Side-chain swaps in a minibinder against a family 4 glycosyltransferase

The target is a glycosyltransferase family 4 protein from Bacillota.

Target sequence: MKIIWVVRPAEGGILQHLQQLLKGISDLDIVVVAPPDLQTWAGQRRFIPLDLVDGLHPKRDFAASRKLRRLLRQEKANVVHAHGLKAALITATALAPSRHPHFLFTAHNSLPQSSSKLTQWWVNKVQRWMFNGMNTIISVSDAVRSQIIRYVPERKVLTIYNGIASSDFGDYSPDTSRVPLGLDLEDHVVGTVARLIPGKGVNTLLEAMSLIAKIVPRLHLVIVGDGPERSKLEQYSRGLGLDRNVKFLGWRDDVPALMGGWDCFALPSLSEGFNLSVLEAMASRLPVVVSDLPALREAVVPGRGGLMVLPGSAPELAAALLHVLKSPDKAQAMGEYNRQRVETFFGEDRMVQCTRALYEGLLP

Starting binder sequence: MFFSYFFDMFYYFFKDFDEEDLEDYEELTNDEDKDGNDLFEDFAAIIRYFLALKDEGLSEEEIEKKLFEFIKERLKKKK

Modelled complex:
Amino acid sequence: MKIIWVVRPAEGGILQHLQQLLKGISDLDIVVVAPPDLQTWAGQRRFIPLDLVDGLHPKRDFAASRKLRRLLRQEKANVVHAHGLKAALITATALAPSRHPHFLFTAHNSLPQSSSKLTQWWVNKVQRWMFNGMNTIISVSDAVRSQIIRYVPERKVLTIYNGIASSDFGDYSPDTSRVPLGLDLEDHVVGTVARLIPGKGVNTLLEAMSLIAKIVPRLHLVIVGDGPERSKLEQYSRGLGLDRNVKFLGWRDDVPALMGGWDCFALPSLSEGFNLSVLEAMASRLPVVVSDLPALREAVVPGRGGLMVLPGSAPELAAALLHVLKSPDKAQAMGEYNRQRVETFFGEDRMVQCTRALYEGLLP
Amino acid sequence: MFFSYFFDMFYYFFKDFDEEDLEDYEELTNDEDKDGNDLFEDFAAIIRYFLALKDEGLSEEEIEKKLFEFIKERLKKKK
Repeated sequence: MKIIWVVRPAEGGILQHLQQLLKGISDLDIVVVAPPDLQTWAGQRRFIPLDLVDGLHPKRDFAASRKLRRLLRQEKANVVHAHGLKAALITATALAPSRHPHFLFTAHNSLPQSSSKLTQWWVNKVQRWMFNGMNTIISVSDAVRSQIIRYVPERKVLTIYNGIASSDFGDYSPDTSRVPLGLDLEDHVVGTVARLIPGKGVNTLLEAMSLIAKIVPRLHLVIVGDGPERSKLEQYSRGLGLDRNVKFLGWRDDVPALMGGWDCFALPSLSEGFNLSVLEAMASRLPVVVSDLPALREAVVPGRGGLMVLPGSAPELAAALLHVLKSPDKAQAMGEYNRQRVETFFGEDRMVQCTRALYEGLLP
Repeated sequence: MFFSYFFDMFYYFFKDFDEEDLEDYEELTNDEDKDGNDLFEDFAAIIRYFLALKDEGLSEEEIEKKLFEFIKERLKKKK
């Protein structure tokens, strides 16, 4: 079976996730068609560069579609699998009006919205056209699925959650995880893992910590990640009087060990499509306090694995964090519930098995 | 050659449009403060002509030929 992957311009976590999938299906003949800068990422896989660029570029998009059409004819693939909306557009255009290999699409993000009524009208028409030409659409969450089923029959859309290797998490002692940070078991430690951009709400988390610090002695916040907002957030933290409470660690490759030292995970995002850091925290047996967003409700069960708060509300975030910090037995029960849930529903093996079954089910 | 691929794409995309879609499009372009009204009118006219030819039951080859000539004539009148 030969499968052609058409991959949109991508960075970071999406590429890491797709690499996990490629590793799990290493026995399948997959040809990677993607922007030239992804050739190193593709590794040992056969790679064919294609001029895929974000945004609307009619001439470049037509040229890419014509090239892809020729490639699909030459390769005689059984399946073409588009990863992302740009890849889907180019593939749908390349296949029209022909008989075609089986056409799969994975929506890795929420569908775009435009404030322009005319632009939104065209987006709706193009998406309806693309999606109706596909055999199966994979969404990475039920929230994304809900957006797509507005255009196509529900039976065409399947949710396959991004998975994690839960065995990498949860085997770390709090005291050994805390020592490198100068912390011990009497400290109260809240942590987060996020790219430092405005949409992750780290400023709201800092505000919540300033409220809790007035009540809880030896309170600490560990922030793992980097991004354009880092210097601004560090300055904001100082302005709130949190110099001795907050640790900005930057990017780290030892997240499982760091999470072993935390009492609670916090993610006060303003928007999310699906979030792997929350799954990692759950696999580490942490209670989680997250924004009440549809995509986060799919992973976090309120009252069982954590608490959900109004996005942007520092007072609600503070109250929820304080509740968890003051209730160690409940926090431990939330952590055990979370671990069980990840092992059951969000494993890397399940993601790979579902994807493999889909490919095998399309073969005659 | 080039027009055959363009026409295949055009046919496949627009074959399911109806008059309500075109009325919505026209309403949205009229609501916009745009300098490009001639372009929007050309687009709507081209699609209406395509749909009429399809409803007549003409072959795709015949539709392609007639549509191409219609587009050429319409562009000449704008210059």

All structures and effects described here come from computation, and none has been measured in an experiment.

The first mutant is p.Tyr5His/p.Phe13Tyr, both in the binder's first helix. Tyr5 lies against the target's Arg66 and Arg69 and hydrogen-bonds to its Thr93 backbone, while Phe13 sits among target residues Trp122, Lys125, Val126 and Trp129. The pair is predicted to be severely damaging. No reliable complex emerges, and either the smaller ring at position 5 or the added hydroxyl at 13 could be responsible.

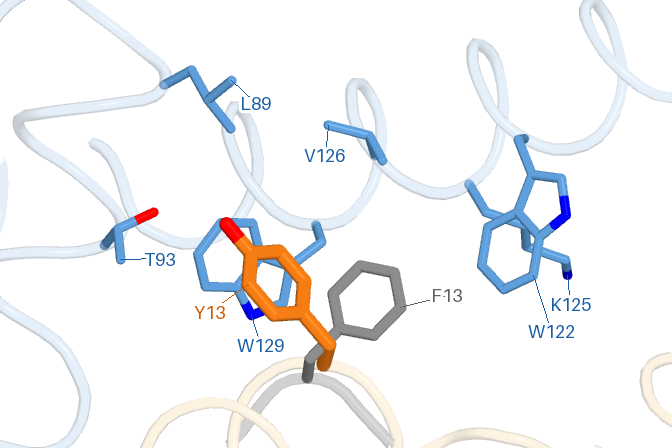
The p.Phe13Tyr swap, overlaid on the earlier pose, with the old side chain gray, the new one orange and target residues including Trp122 and Trp129 blue. In every panel, a dashed line is a polar contact in that particular model; the description keeps to bonds found in a majority of the models.

Again from the starting design, p.Phe2Val/p.Phe13Asn replaces the same ring along with Phe2, a loop residue that only grazes the target's Arg66. Computed binding goes down sharply. The binder's placement is uncertain, but a short, polar amide is probably a poor partner for the target's tryptophans and valine.

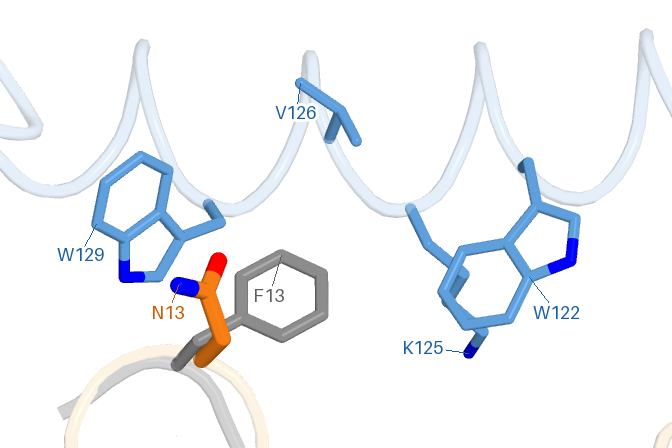
The p.Phe13Asn swap, overlaid on the earlier pose beside target Trp122, Lys125, Val126 and Trp129.

On its own, p.Phe13Ala trims the side chain between the target's Trp122 and Trp129 to a methyl group. It ranks far worse than the starting design and yields no dependable pose. This isolates the importance of Phe13, whose ring probably supplies buried nonpolar surface that alanine cannot.

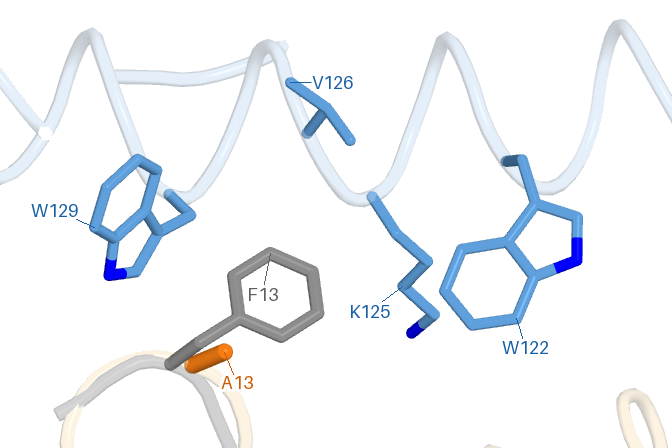
The p.Phe13Ala swap, superimposed on the earlier pose with target Trp122, Lys125, Val126 and Trp129.

In p.Phe13Met/p.Glu32Ile, that patch receives a flexible nonpolar chain, and the second helix loses a glutamate that brushes the target's Leu118. The mutant is predicted to impair binding greatly, so the starting design stays. Its contacts cannot be assigned. Methionine may be no substitute for a flat ring, although the swap at 32 could also contribute.

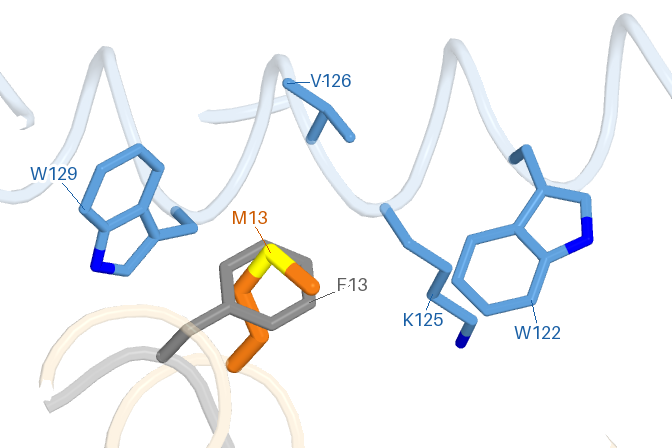
The p.Phe13Met swap among target Trp122, Lys125, Val126 and Trp129.

The mutant p.Phe2Asp/p.Tyr5Phe changes the loop ring at the fringe of the target's Arg66 and the tyrosine bonded to its Thr93 backbone. It is predicted to be advantageous and becomes the best design so far. Asp2 forms a salt bridge with target Arg66. Phe5 gives up the hydrogen bond but nestles against target Phe62, Ser65 and Thr93 as well as both arginines. Charge pairing, broader packing or both may account for the gain.

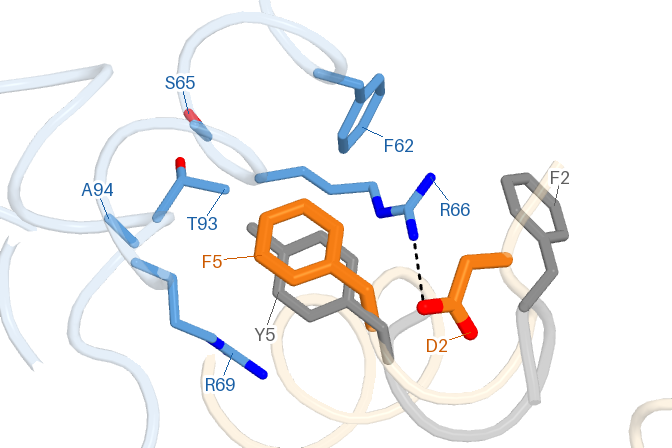
The p.Phe2Asp/p.Tyr5Phe swaps with target Phe62, Ser65, Arg66, Arg69 and Thr93.

Built on that design, p.Leu28Phe alters a second-helix leucine that rests on the target's Lys117, Leu118 and Trp121. Computed binding falls steeply, and no trustworthy arrangement of the chains is found. A space that accepts a branched aliphatic chain may be too tight for a larger, rigid ring.

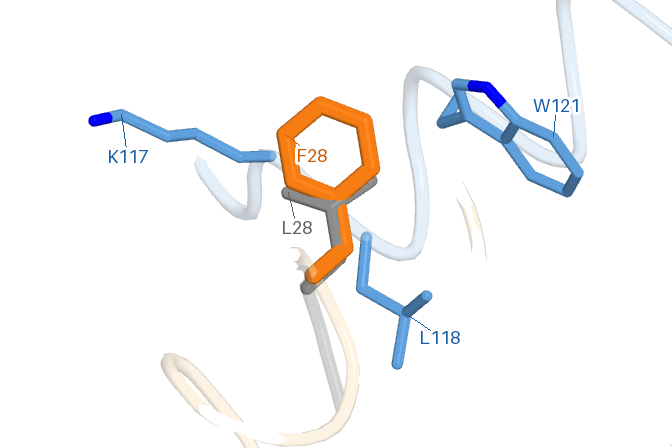
The p.Leu28Phe swap next to target Lys117, Leu118 and Trp121.

With p.Asp2Leu/p.Tyr12Phe, the binder exchanges the aspartate paired with target Arg66 and a tyrosine that touches target Pro97 and hydrogen-bonds through its backbone to target Trp129. This mutant ranks worse and is set aside. Leu2 leans on the arginine without pairing with its charge, and Phe12 contacts the target's Ala96, Pro97 and Trp129 without the hydrogen bond. The extra nonpolar contact apparently fails to repay the lost polar interactions.

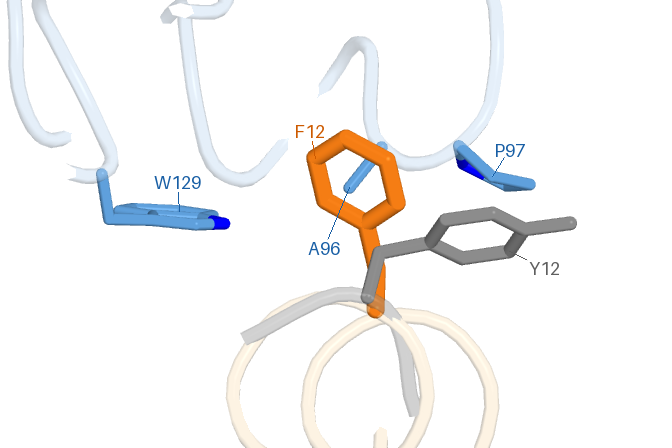
The p.Tyr12Phe swap beside target Ala96, Pro97 and Trp129.

The mutant p.Phe5Trp/p.Phe43Leu enlarges the ring lodged among the target's Phe62, Ser65, Arg66, Arg69 and Thr93, and shrinks a third-helix residue touching its Trp122. Together the swaps are predicted to diminish binding, and the pair is dropped. Both residues keep their neighbours, and Trp5 adds a hydrogen bond to the Thr93 backbone. However, binder Asp8 loses its salt bridge to target Arg69, and binder Tyr12 its backbone bond to target Trp129. The bulkier indole may nudge the first helix, gaining a local bond at a cost further along.

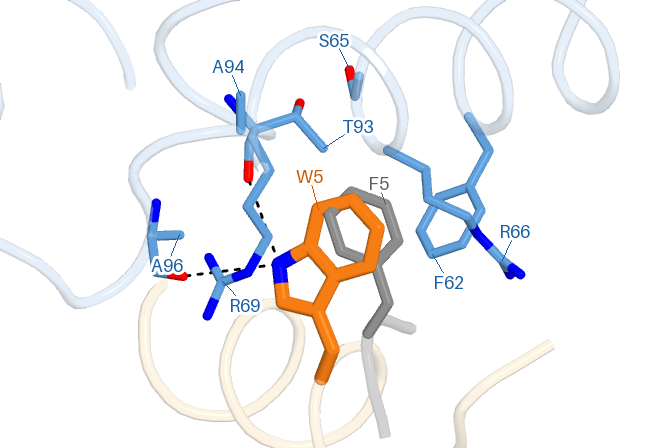
The p.Phe5Trp swap with target Phe62, Ser65, Arg66, Arg69 and Thr93.

The swap p.Thr29Phe replaces a small second-helix residue in contact with the target's Leu118. It is predicted to be highly damaging. There is no credible complex to inspect, but the ring plausibly lacks room between the helix and the target.

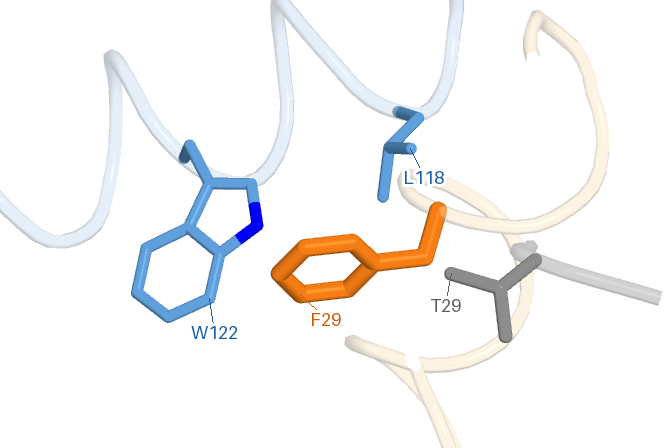
The p.Thr29Phe swap, overlaid on the earlier pose near target Leu118 and Trp122.

In p.Phe14Arg/p.Phe43Tyr, both original rings press against the target's Trp122, from the first and third helices respectively. The mutant ranks far below the best design so far and cannot be placed with confidence. A charge and a hydroxyl may disturb this nonpolar cluster or the binder's own helix packing, though their effects cannot be separated.

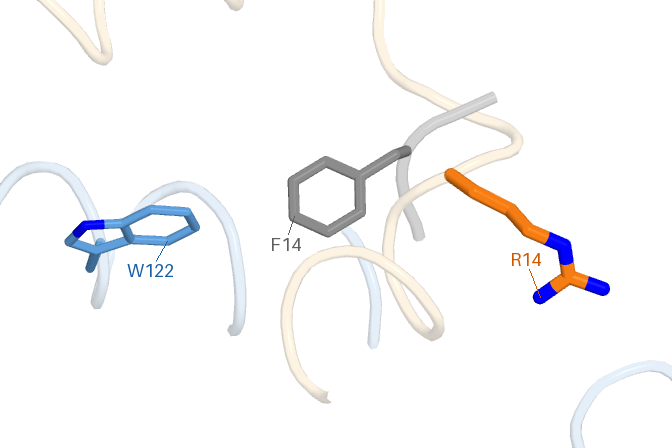
The p.Phe14Arg swap, superimposed on the earlier pose with target Trp122.

The swap p.Thr29Ser removes a methyl group from the threonine beside the target's Leu118. It is predicted to be tolerated, with essentially no change, and Thr29 is retained. Ser29 makes only faint contact with the leucine, while binder Glu32 gains a hydrogen bond to target Ser116. These changes may offset each other, and the position seems to accept lost bulk more readily than added bulk.

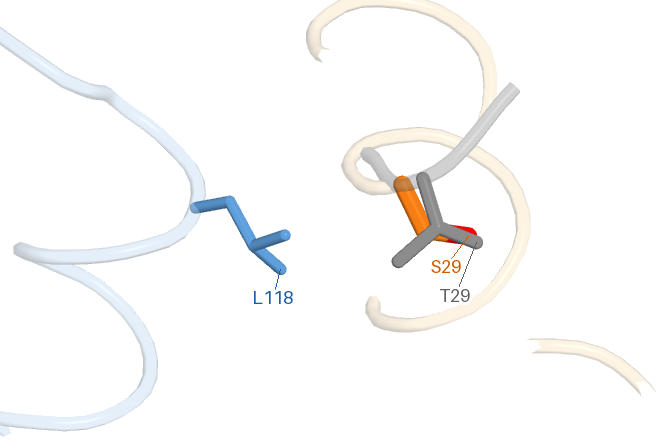
The p.Thr29Ser swap beside target Leu118.

The mutant p.Asp8Ile/p.Phe43Ile replaces an aspartate that pairs with the target's Arg69 and touches its Pro97, along with a ring on its Trp122. Computed binding goes down by a wide margin, leaving no well-defined pose. Loss of the salt bridge is a plausible cause, as is the awkward fit of β-branched side chains in helices.

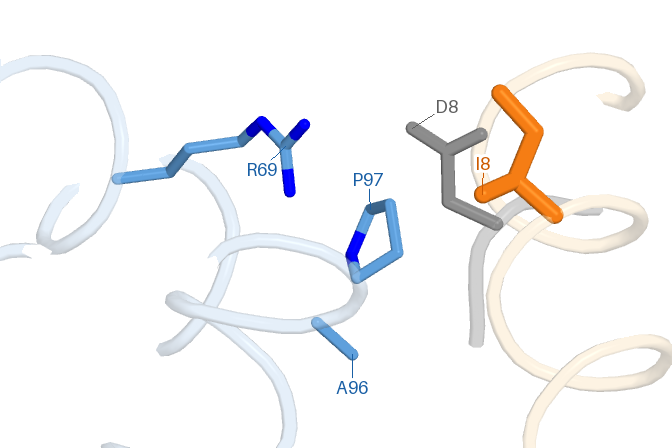
The p.Asp8Ile swap with target Arg69, Ala96 and Pro97.

In p.Asp21Gly/p.Phe40Tyr, the old aspartate forms a salt bridge from the second helix to the target's Lys125, and the old phenylalanine reaches its Leu118 from the third. The combination is predicted to impair binding severely. No reliable contacts are available. Glycine removes the charge and may loosen the helix, while the new hydroxyl may sit badly in nonpolar surroundings.

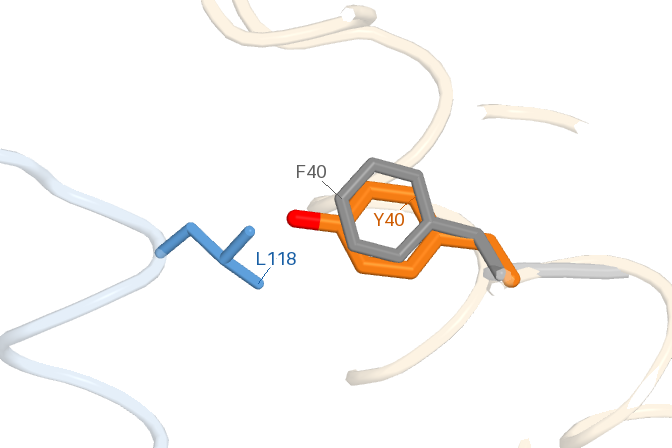
The p.Phe40Tyr swap, overlaid on the earlier pose next to target Leu118.

The mutant p.Phe5Leu/p.Asp8Phe alters both the ring and the carboxylate that meet the target's Arg69. It ranks far worse, and the best design so far remains p.Phe2Asp/p.Tyr5Phe. The bound geometry is unresolved, but leucine probably fills less of the space at position 5, and Phe8 cannot form a salt bridge.

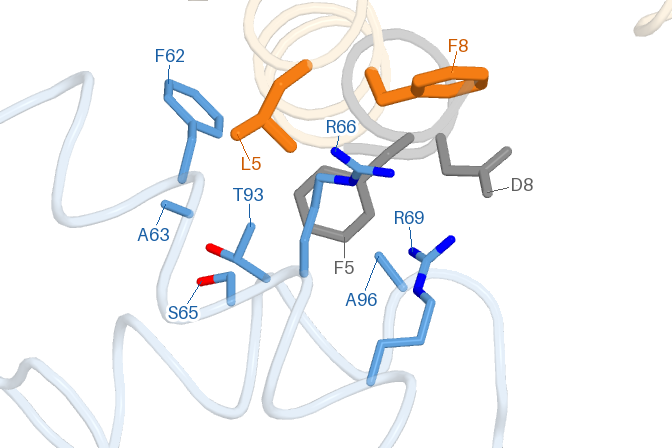
The p.Phe5Leu/p.Asp8Phe swaps, overlaid on the earlier pose with target Phe62, Arg66, Arg69 and Thr93.

The swap p.Tyr12Asp puts a short acid in place of the ring lying on the target's Pro97, at the position whose backbone bonds to its Trp129. It is predicted to boost binding and is carried forward. Asp12 touches target Ala96 and Pro97 and hydrogen-bonds to Trp129, which binder Met9 now also contacts. Taken with the earlier Phe12 mutant, this suggests that hydrogen bonding matters more here than aromatic bulk.

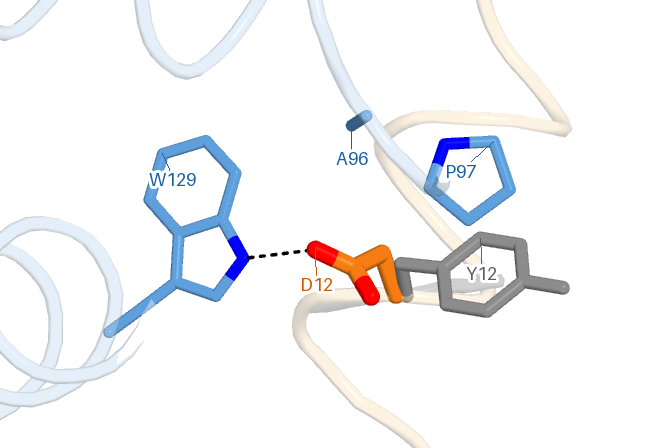
The p.Tyr12Asp swap beside target Ala96, Pro97 and Trp129.

On this background, p.Asp24Glu/p.Phe43Leu lengthens a second-helix acid resting on the target's Trp121 and replaces the third-helix ring on its Trp122. Computed binding goes up, and both swaps are kept. Glu24 still lies against Trp121 and now hydrogen-bonds to it, while Leu43 maintains contact with Trp122. Glutamate's longer reach is a plausible explanation, but neither swap is tested alone. Since Leu43 is compatible with a gain here, Trp5 looks the likelier cause of the loss in p.Phe5Trp/p.Phe43Leu.

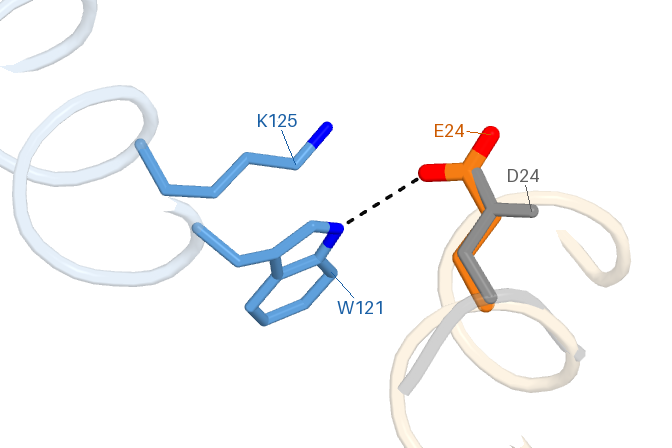
The p.Asp24Glu swap with target Trp121 and Lys125.

The best design overall is p.Phe2Asp/p.Tyr5Phe/p.Tyr12Asp/p.Asp24Glu/p.Phe43Leu, which ranks far better than the start and has a confidently predicted interface.

Final binder sequence: MDFSFFFDMFYDFFKDFDEEDLEEYEELTNDEDKDGNDLFEDLAAIIRYFLALKDEGLSEEEIEKKLFEFIKERLKKKK

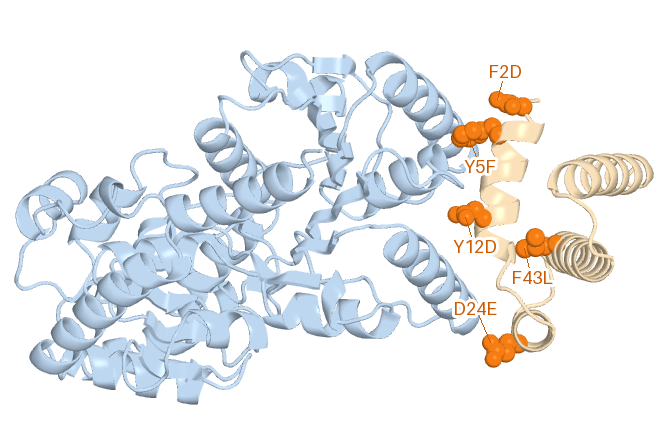
The whole final complex, with the target pale blue, the binder pale orange and side chains that differ from the start as orange spheres.

The predictions favor a closely fitted nonpolar surface against the target helix bearing Leu118, Trp121, Trp122 and Trp129. On the binder, phenylalanine at 13, leucine at 28 and a small residue at 29 have the most direct support. Met9, Phe14, Phe17, Tyr25, Phe40 and leucine or phenylalanine at 43 complete this surface, while Phe5 occupies the neighbouring site around target Phe62 and Thr93.

Around this core, the predictions favor acidic side chains. In the final model, binder Asp8 pairs with target Arg69, Asp21 with target Lys125, and Asp12 with target Arg99, although binder Lys15 brings a like charge close to that arginine. Asp12 and Glu24 also hydrogen-bond to the target's Trp129 and Trp121, respectively. Asp2 stays against target Arg66, but its earlier salt bridge is no longer seen.

The clearest things to avoid are removing the ring at binder position 13 and adding one at 28 or 29. On the weaker evidence of paired swaps, the predictions also disfavor removing the acids at 2, 8 and 21, adding polarity to the aromatic cluster, and placing histidine, leucine or tryptophan at position 5.